A tryptophan, flanked by arginines and aliphatic side chains, marks the binding site on the target, a hemoglobin from Bacteroidota (possibly a single domain of the protein). An 88-residue minibinder lays its first two helices across this mostly helical surface. All structures here are models, and the effects on binding are estimates that no experiment has tested.

Target sequence: MTIQEINIVKRTWKLLRDVDPQLLGDVFYRRLFLTYPSVRPMFREPMTTQYHKFVDMLSLIVSRIDRPEEVMSEIAQLAQRHERYGVKPEHYPVVGETLLWTLEQGLGNQWNNDVKQAWEACYQTLVQAMLEKA

Starting binder: SPEEARDRRVRALLDALEYQVARAKRENTEESYEILGLIIKNVARYARERSHIETLREMIAKVKNPRVKSQLEALVRRLEAKVDADEQ

Predicted starting complex, target first:
Amino acid sequence: MTIQEINIVKRTWKLLRDVDPQLLGDVFYRRLFLTYPSVRPMFREPMTTQYHKFVDMLSLIVSRIDRPEEVMSEIAQLAQRHERYGVKPEHYPVVGETLLWTLEQGLGNQWNNDVKQAWEACYQTLVQAMLEKA
Amino acid sequence: SPEEARDRRVRALLDALEYQVARAKRENTEESYEILGLIIKNVARYARERSHIETLREMIAKVKNPRVKSQLEALVRRLEAKVDADEQ
């Protein structure tokens, strides 16, 4: 990722922290299950737990986007959990699309193509790290 | 401060609301109205100032879509009742 992309992600995450995290989680999972219902069986825990996992995932991505080596054990645990639940590489693009759509709803008029490209790069960095550690 | 944090949250929610109003009018889908409703619920949860109500009234004045307008007017009525009660 470029320095510009990292700065955009960190700046927009600051704005998103002011939006209710439970709202972002609710929006994400409603969209995911609407557009790709075949993934619903992979989410076996109560939805309140899923909302917390969504927020924790975003916090992990943002906090270490410039130094991913500092959280390799957490990334590896996340990858192992996804693999045990049957998550396949083909699911990551669907999750990524849903994440970007959710960020757009939360950011509103602050969403533009530069923001979208920065978060795409951020998500792909996480996915590559997860696939390497799986 | 807690009041500054609340105001920042309400301003962020009002920006998201304006975006979702435009999206719901453009797309006219049940999903778009559901997301609009979630944003409205969160504005209602945190907004406490007459300045927030004024911003909503400015937004309503630009809205022609009856379903969107009705949801925003209901939000304003709820907030007016809360602000009036706090001043008592």

Each trial modifies the current lead and is compared with it. The first changes Ala16 to Thr on binder helix 1, where the alanine only grazes target Gln105 and Gly106. Predicted binding is essentially unchanged, and alanine stays. The threonine rests against Gly106 and hydrogen-bonds to its backbone, to no evident benefit.

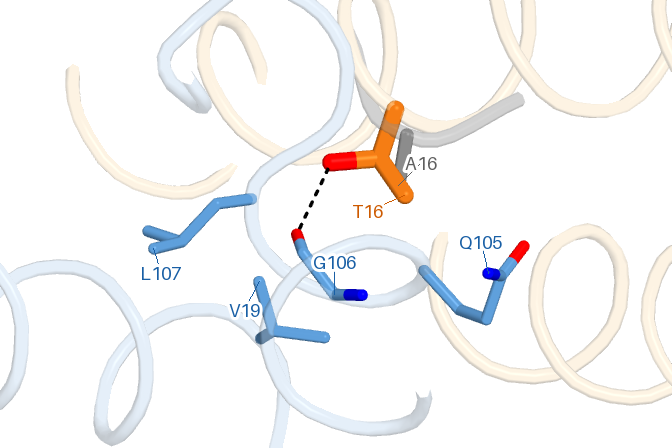
Binder Ala16 to Thr, with the old side chain gray, the new one orange, and target Val19, Gln105, Gly106 and Leu107 blue. The close-ups each come from a single predicted structure, whose polar contacts are dashed; the text follows the consensus of the predictions, so the two can differ.

Trial 2 changes the same lightly engaged Ala16 to Leu. The variant ranks better and becomes the current lead. Leucine packs against target Gly106 and, among other small shifts, binder Leu13 reaches target Val19. A larger aliphatic side chain probably fills space that alanine leaves open.

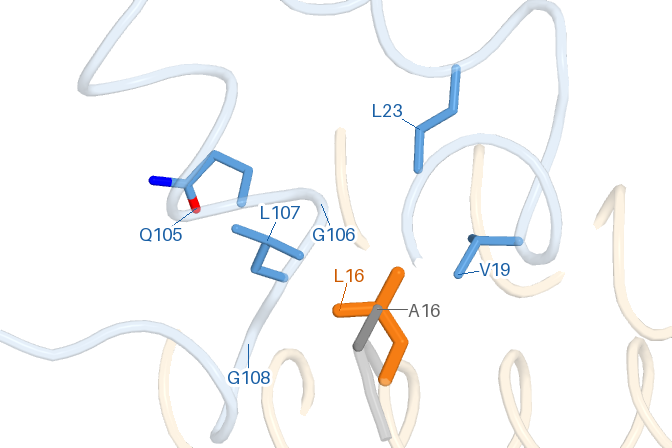
Binder Ala16 to Leu, with target Val19, Leu23 and Gln105 through Gly108.

On binder helix 2, Glu31 forms a salt bridge with target Arg31 and lies against target Leu34 and Trp101. Trial 3 changes Glu31 to Asn, which is predicted to weaken binding greatly and is dropped. The binder has no reliable modeled placement, perhaps because the shorter, neutral amide cannot replace the charge pairing.

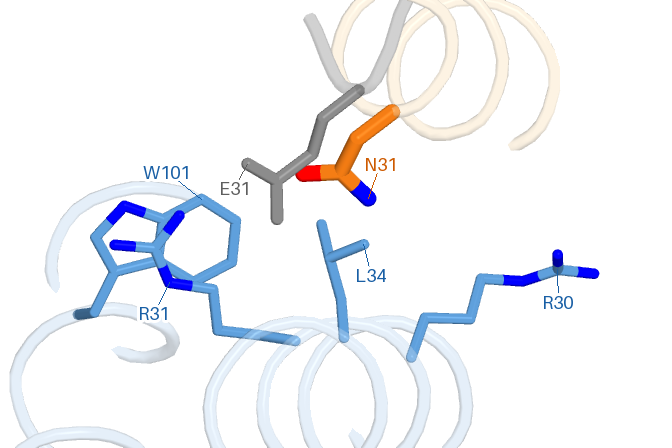
Binder Glu31 to Asn, with target Arg30, Arg31, Leu34 and Trp101.

Trial 4 changes Tyr19 to Arg on binder helix 1, replacing a ring that hydrogen-bonds to target Glu104 and covers the target loop at Gly108 and Asn109. It underperforms badly in silico, so tyrosine remains. The arginine bonds to the backbone of target Gln105 and Gly106, while binder Leu16 loses Gly106 and binder Gln20 loses its hydrogen bonding to Gln105. Disturbing these neighbors may be costly in this lead.

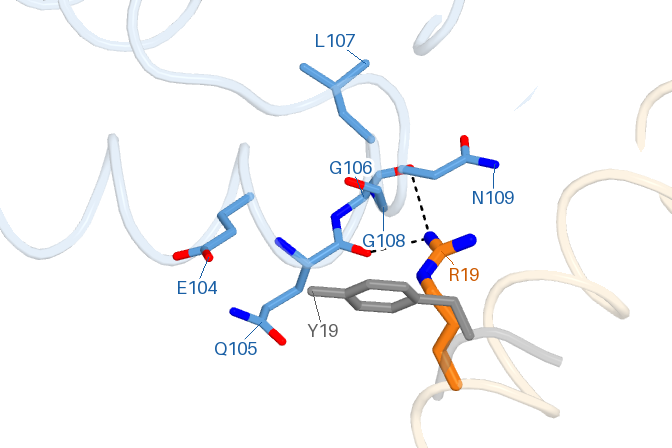
Binder Tyr19 to Arg, with target Glu104 through Asn109.

Trial 5 changes binder Leu16 to Tyr, where the leucine sits against target Gly106. The variant ranks far worse, and leucine is kept. No dependable bound arrangement emerges. Taken with alanine and threonine, this suggests a space that leucine fills well but that cannot take a long, rigid phenol.

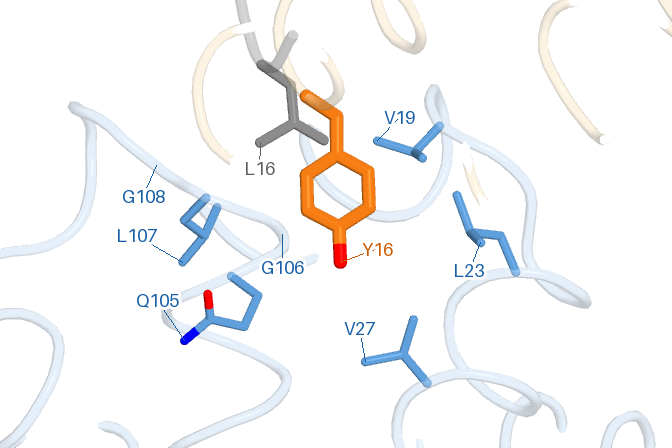
Binder Leu16 to Tyr, with target Val19, Leu23, Val27 and Gln105 through Gly108.

Trial 6 combines Arg23 to Ser on binder helix 1 with Leu38 to Ser on helix 2. The arginine touches and hydrogen-bonds to target Gln105, and the leucine contacts target Leu23. Together they are predicted to weaken binding sharply, and neither is retained. The binder's position becomes uncertain. Small polar serines probably give up too much contact surface, though the loss cannot be assigned to either one.

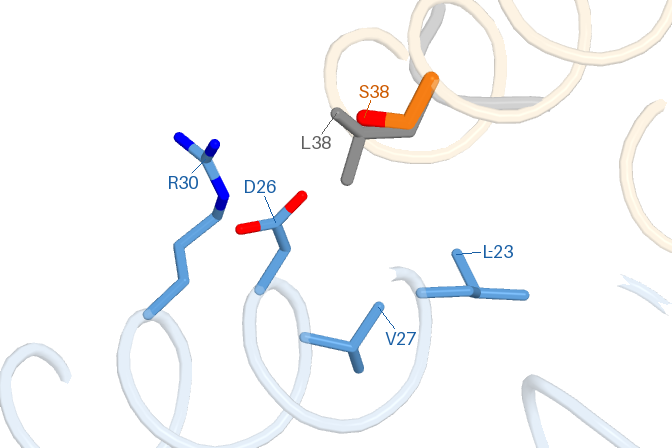
Binder Leu38 to Ser, overlaid on the earlier design's pose, with target Leu23, Asp26, Val27 and Arg30.

Trial 7 pairs Ala12 to Leu on binder helix 1 with Asn42 to Ala on helix 2. Ala12 scarcely reaches target Val19, while Asn42 touches and hydrogen-bonds to target Asp20. The pair outperforms the current lead in silico, and both are carried forward. Leu12 now packs against Val19, Ala42 stays beside Asp20, and binder Leu38 moves from target Leu23 to Val27 and Arg30. Better burial of Val19 or alanine's preference for helices could contribute, but neither substitution is tested alone.

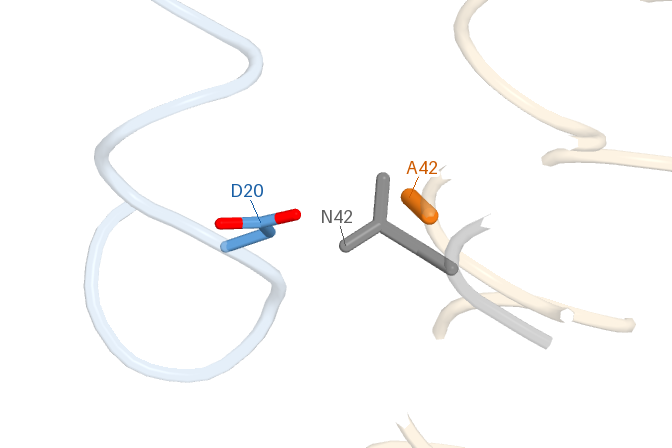
Binder Asn42 to Ala, with target Asp20.

Early in binder helix 1, Arg9 lies along target Asp18 and Val19 and hydrogen-bonds to their backbone. Trial 8 changes Arg9 to Asp. The result ranks far worse and is set aside. It yields no trustworthy complex, plausibly because aspartate cannot donate hydrogen bonds to backbone carbonyls and brings negative charge near target Asp18 and Asp20.

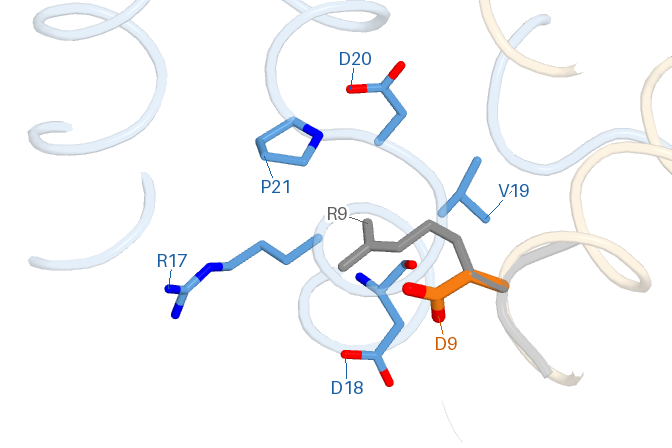
Binder Arg9 to Asp, overlaid on the earlier design's pose, with target Arg17 through Pro21.

Trial 9 changes Glu31 to Tyr and Ile35 to Ala on binder helix 2. The glutamate pairs with target Arg31 and touches Leu34 and Trp101, and the isoleucine contacts target Val27 and Trp101. In silico the variant underperforms by a wide margin, leaving the current lead in place. Its binding geometry is unresolved. The lost salt bridge, reduced cover for Trp101, or both may be responsible.

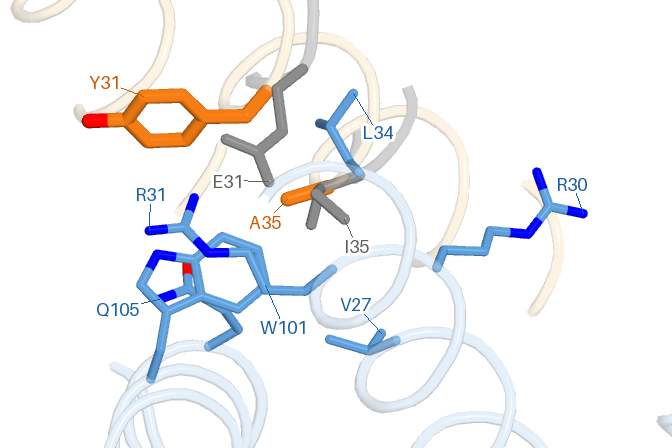
Binder Glu31 to Tyr and Ile35 to Ala, with target Val27, Arg31, Leu34 and Trp101.

In trial 10 the binder substitutions are Leu12 to Lys and Tyr19 to Arg. The leucine rests on target Val19, and the tyrosine on target Gly108 and Asn109. The variant ranks about level and is not adopted. Lysine keeps the Val19 contact, presumably through its methylenes, and arginine bonds to the backbone of target Gly106. Binder Gln20 again loses its hydrogen bonding to target Gln105, so that loss alone cannot explain trial 4. The cost of arginine seems to depend on the surrounding sequence, and the contacts do not show why.

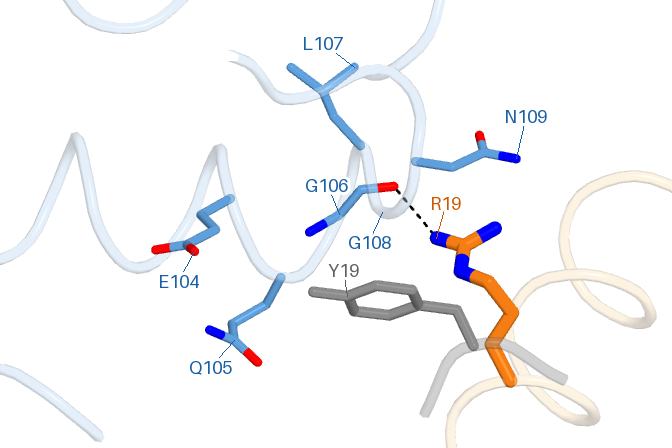
Binder Tyr19 to Arg, beside target Glu104 through Asn109.

Trial 11 changes Leu13 to Phe on binder helix 1, another contact with target Val19. This is predicted to weaken binding, and leucine stays. The ring reaches target Leu23 as well as Val19, but binder Arg9 and Leu12 no longer pack against Val19. Its bulk may crowd out these neighbors.

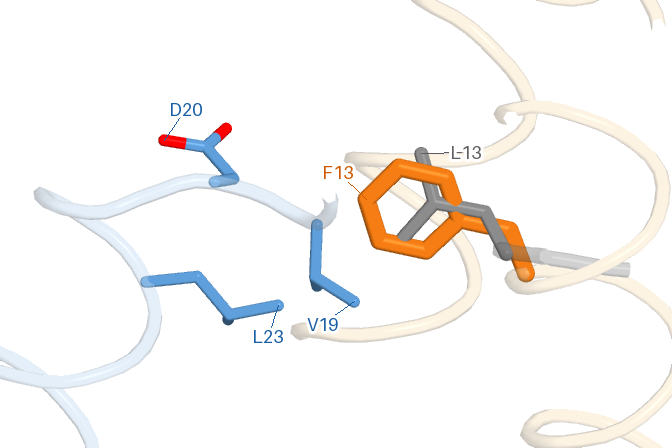
Binder Leu13 to Phe, with target Val19, Asp20 and Leu23.

Trial 12 changes binder Ile35 to Val and Leu38 to Asp. The isoleucine touches target Val27 and Trp101, and the leucine spans target Asp26, Val27 and Arg30. The combination ranks far worse and is discarded. The binder shifts, with Val35 against target Trp101 and Gln105. Asp38 gains a salt bridge to Arg30 but sits close to Asp26 and against nonpolar Val27, where repulsion and burial of its charge may outweigh the gain.

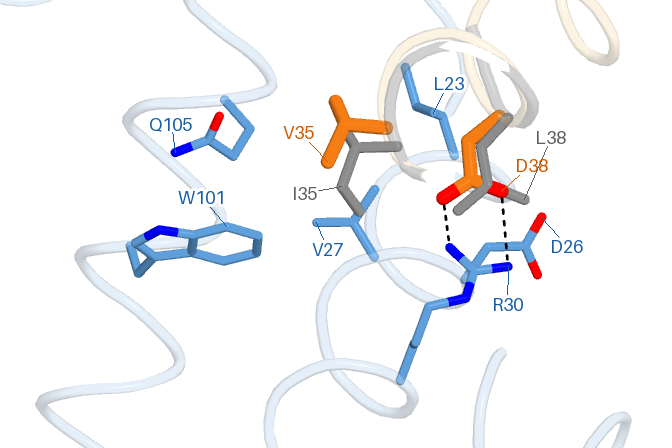
Binder Leu38 to Asp and Ile35 to Val, with target Asp26, Val27, Arg30, Trp101 and Gln105.

Trial 13 changes Ile39 to Phe on binder helix 2, where the isoleucine touches target Leu23. The substitution is predicted to strengthen binding and joins the current lead. The ring extends across target Leu23, Val27 and Gln105, probably filling the groove between the target helices more completely. Binder Leu16 gains target Val19, while binder Arg23 leaves Gln105 for target Trp101, near the like-charged target Arg31.

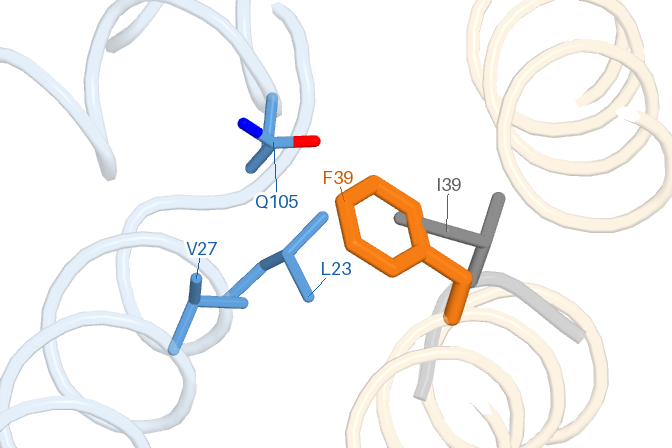
Binder Ile39 to Phe, with target Leu23, Val27 and Gln105.

Trial 14 combines binder Leu12 to Lys with Ile35 to Val. The leucine contacts target Val19, and the isoleucine now lies against target Arg30 and Trp101. Performance in silico hardly moves, and neither is kept. Lys12 only brushes target Leu15 and Asp18, and Val35 just reaches Trp101, so close packing at these positions appears dispensable here. This points to Asp38 as the likelier problem in trial 12.

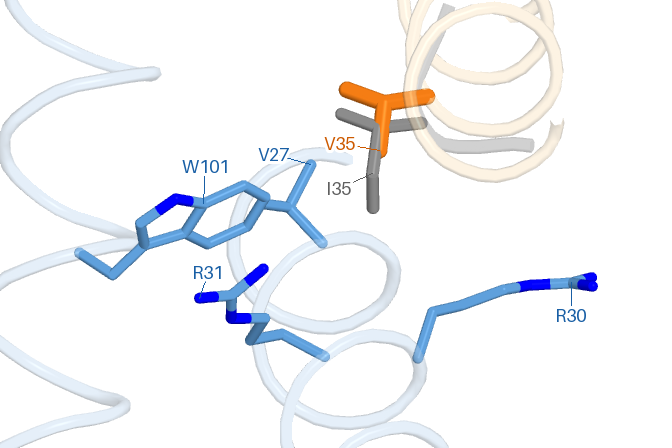
Binder Ile35 to Val, with target Val27, Arg30, Arg31 and Trp101.

Trial 15 changes binder Glu31 to Arg and Leu38 to Phe. The glutamate bridges to target Arg31 beside Leu34 and Trp101, and the leucine covers target Asp26, Val27 and Arg30. The variant strongly underperforms in silico and is dropped. Phe38 keeps the leucine's partners, whereas the new arginine retains only Leu34. Replacing a salt bridge with a like charge is the likelier cause, although the ring's effect is not isolated.

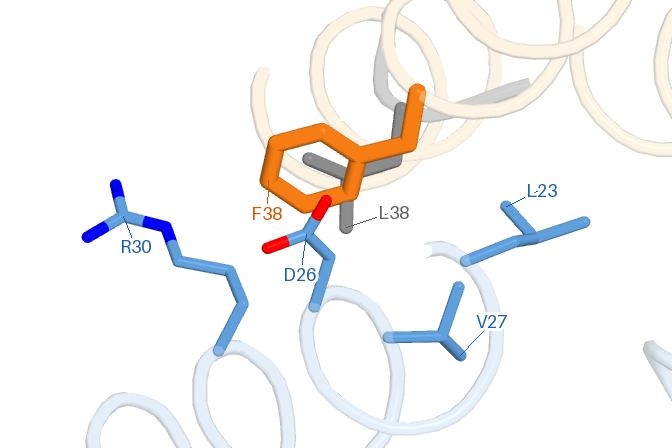
Binder Leu38 to Phe, with target Leu23, Asp26, Val27 and Arg30.

Farther along binder helix 2, Tyr46 touches and hydrogen-bonds to Asp20 in a target loop. Trial 16 changes Tyr46 to Asn. Predicted binding stays about the same, and tyrosine is retained. Asparagine preserves the hydrogen bond, suggesting that the ring itself adds little.

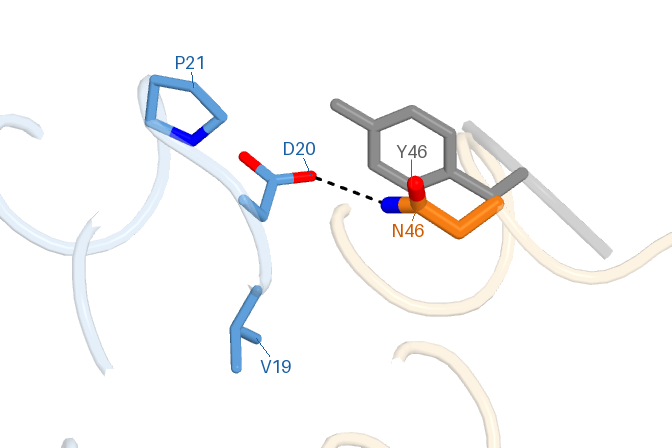
Binder Tyr46 to Asn, with target Val19, Asp20 and Pro21.

Trial 17 changes Arg45 to Lys on binder helix 2, where the arginine forms a salt bridge with target Asp20 and touches target Gln22. The two versions rank about equally, so arginine stays. Lysine maintains the salt bridge, and positive charge is probably what counts here.

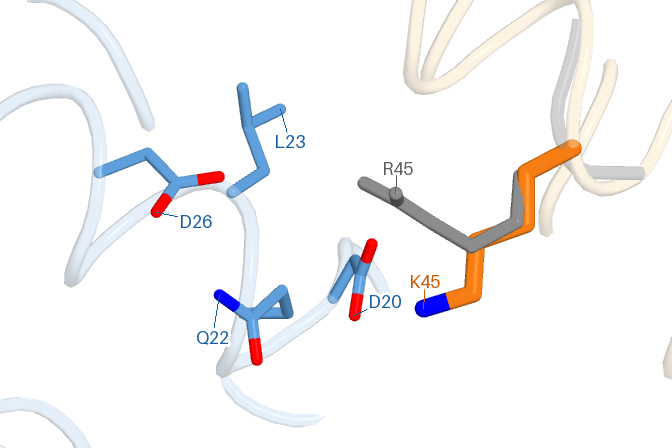
Binder Arg45 to Lys, with target Asp20, Gln22, Leu23 and Asp26.

The best design overall comes from trial 13 and carries Ala12 to Leu, Ala16 to Leu, Ile39 to Phe and Asn42 to Ala. It ranks far better than the starting binder, and its interface is predicted with confidence.

Final binder: SPEEARDRRVRLLLDLLEYQVARAKRENTEESYEILGLFIKAVARYARERSHIETLREMIAKVKNPRVKSQLEALVRRLEAKVDADEQ

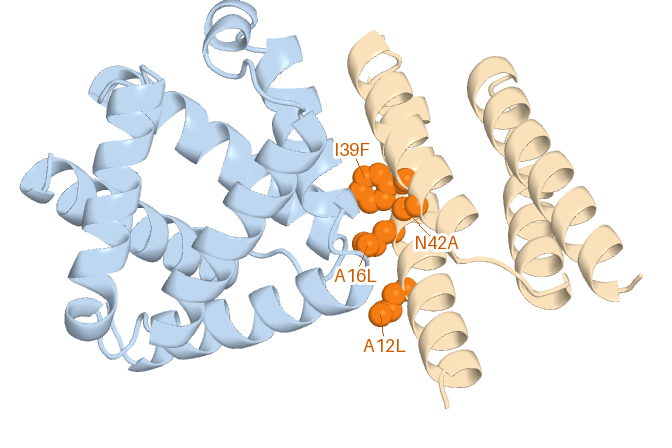
The final complex, with the target pale blue, the binder pale orange, and side chains that differ from the start as orange spheres.

Against this target, the predictions favor a closely fitted nonpolar center. Binder position 16 suits leucine, against target Val19, Gly106 and Leu107, and position 39 suits phenylalanine, across target Leu23, Val27 and Gln105. Leucines at binder positions 13 and 38 flank this center. Binder Leu12 and Ala42 help as a pair, although lysine at 12 and valine at 35 are tolerated in the combinations tried.

Around the center, the predictions favor complementary polar groups: binder Glu31 opposite target Arg31 and beside Trp101, and binder Arg9 on the backbone of target Asp18 and Val19. Near target Asp20 there is more freedom, with arginine or lysine serving at binder position 45 and tyrosine or asparagine at 46. Tyrosine is the safer choice at binder position 19. The predictions disfavor aromatic bulk at binder positions 13 and 16, aspartate at 9, and loss of the acid at 31. On the less direct evidence of paired substitutions, they also disfavor a small polar or acidic side chain at 38.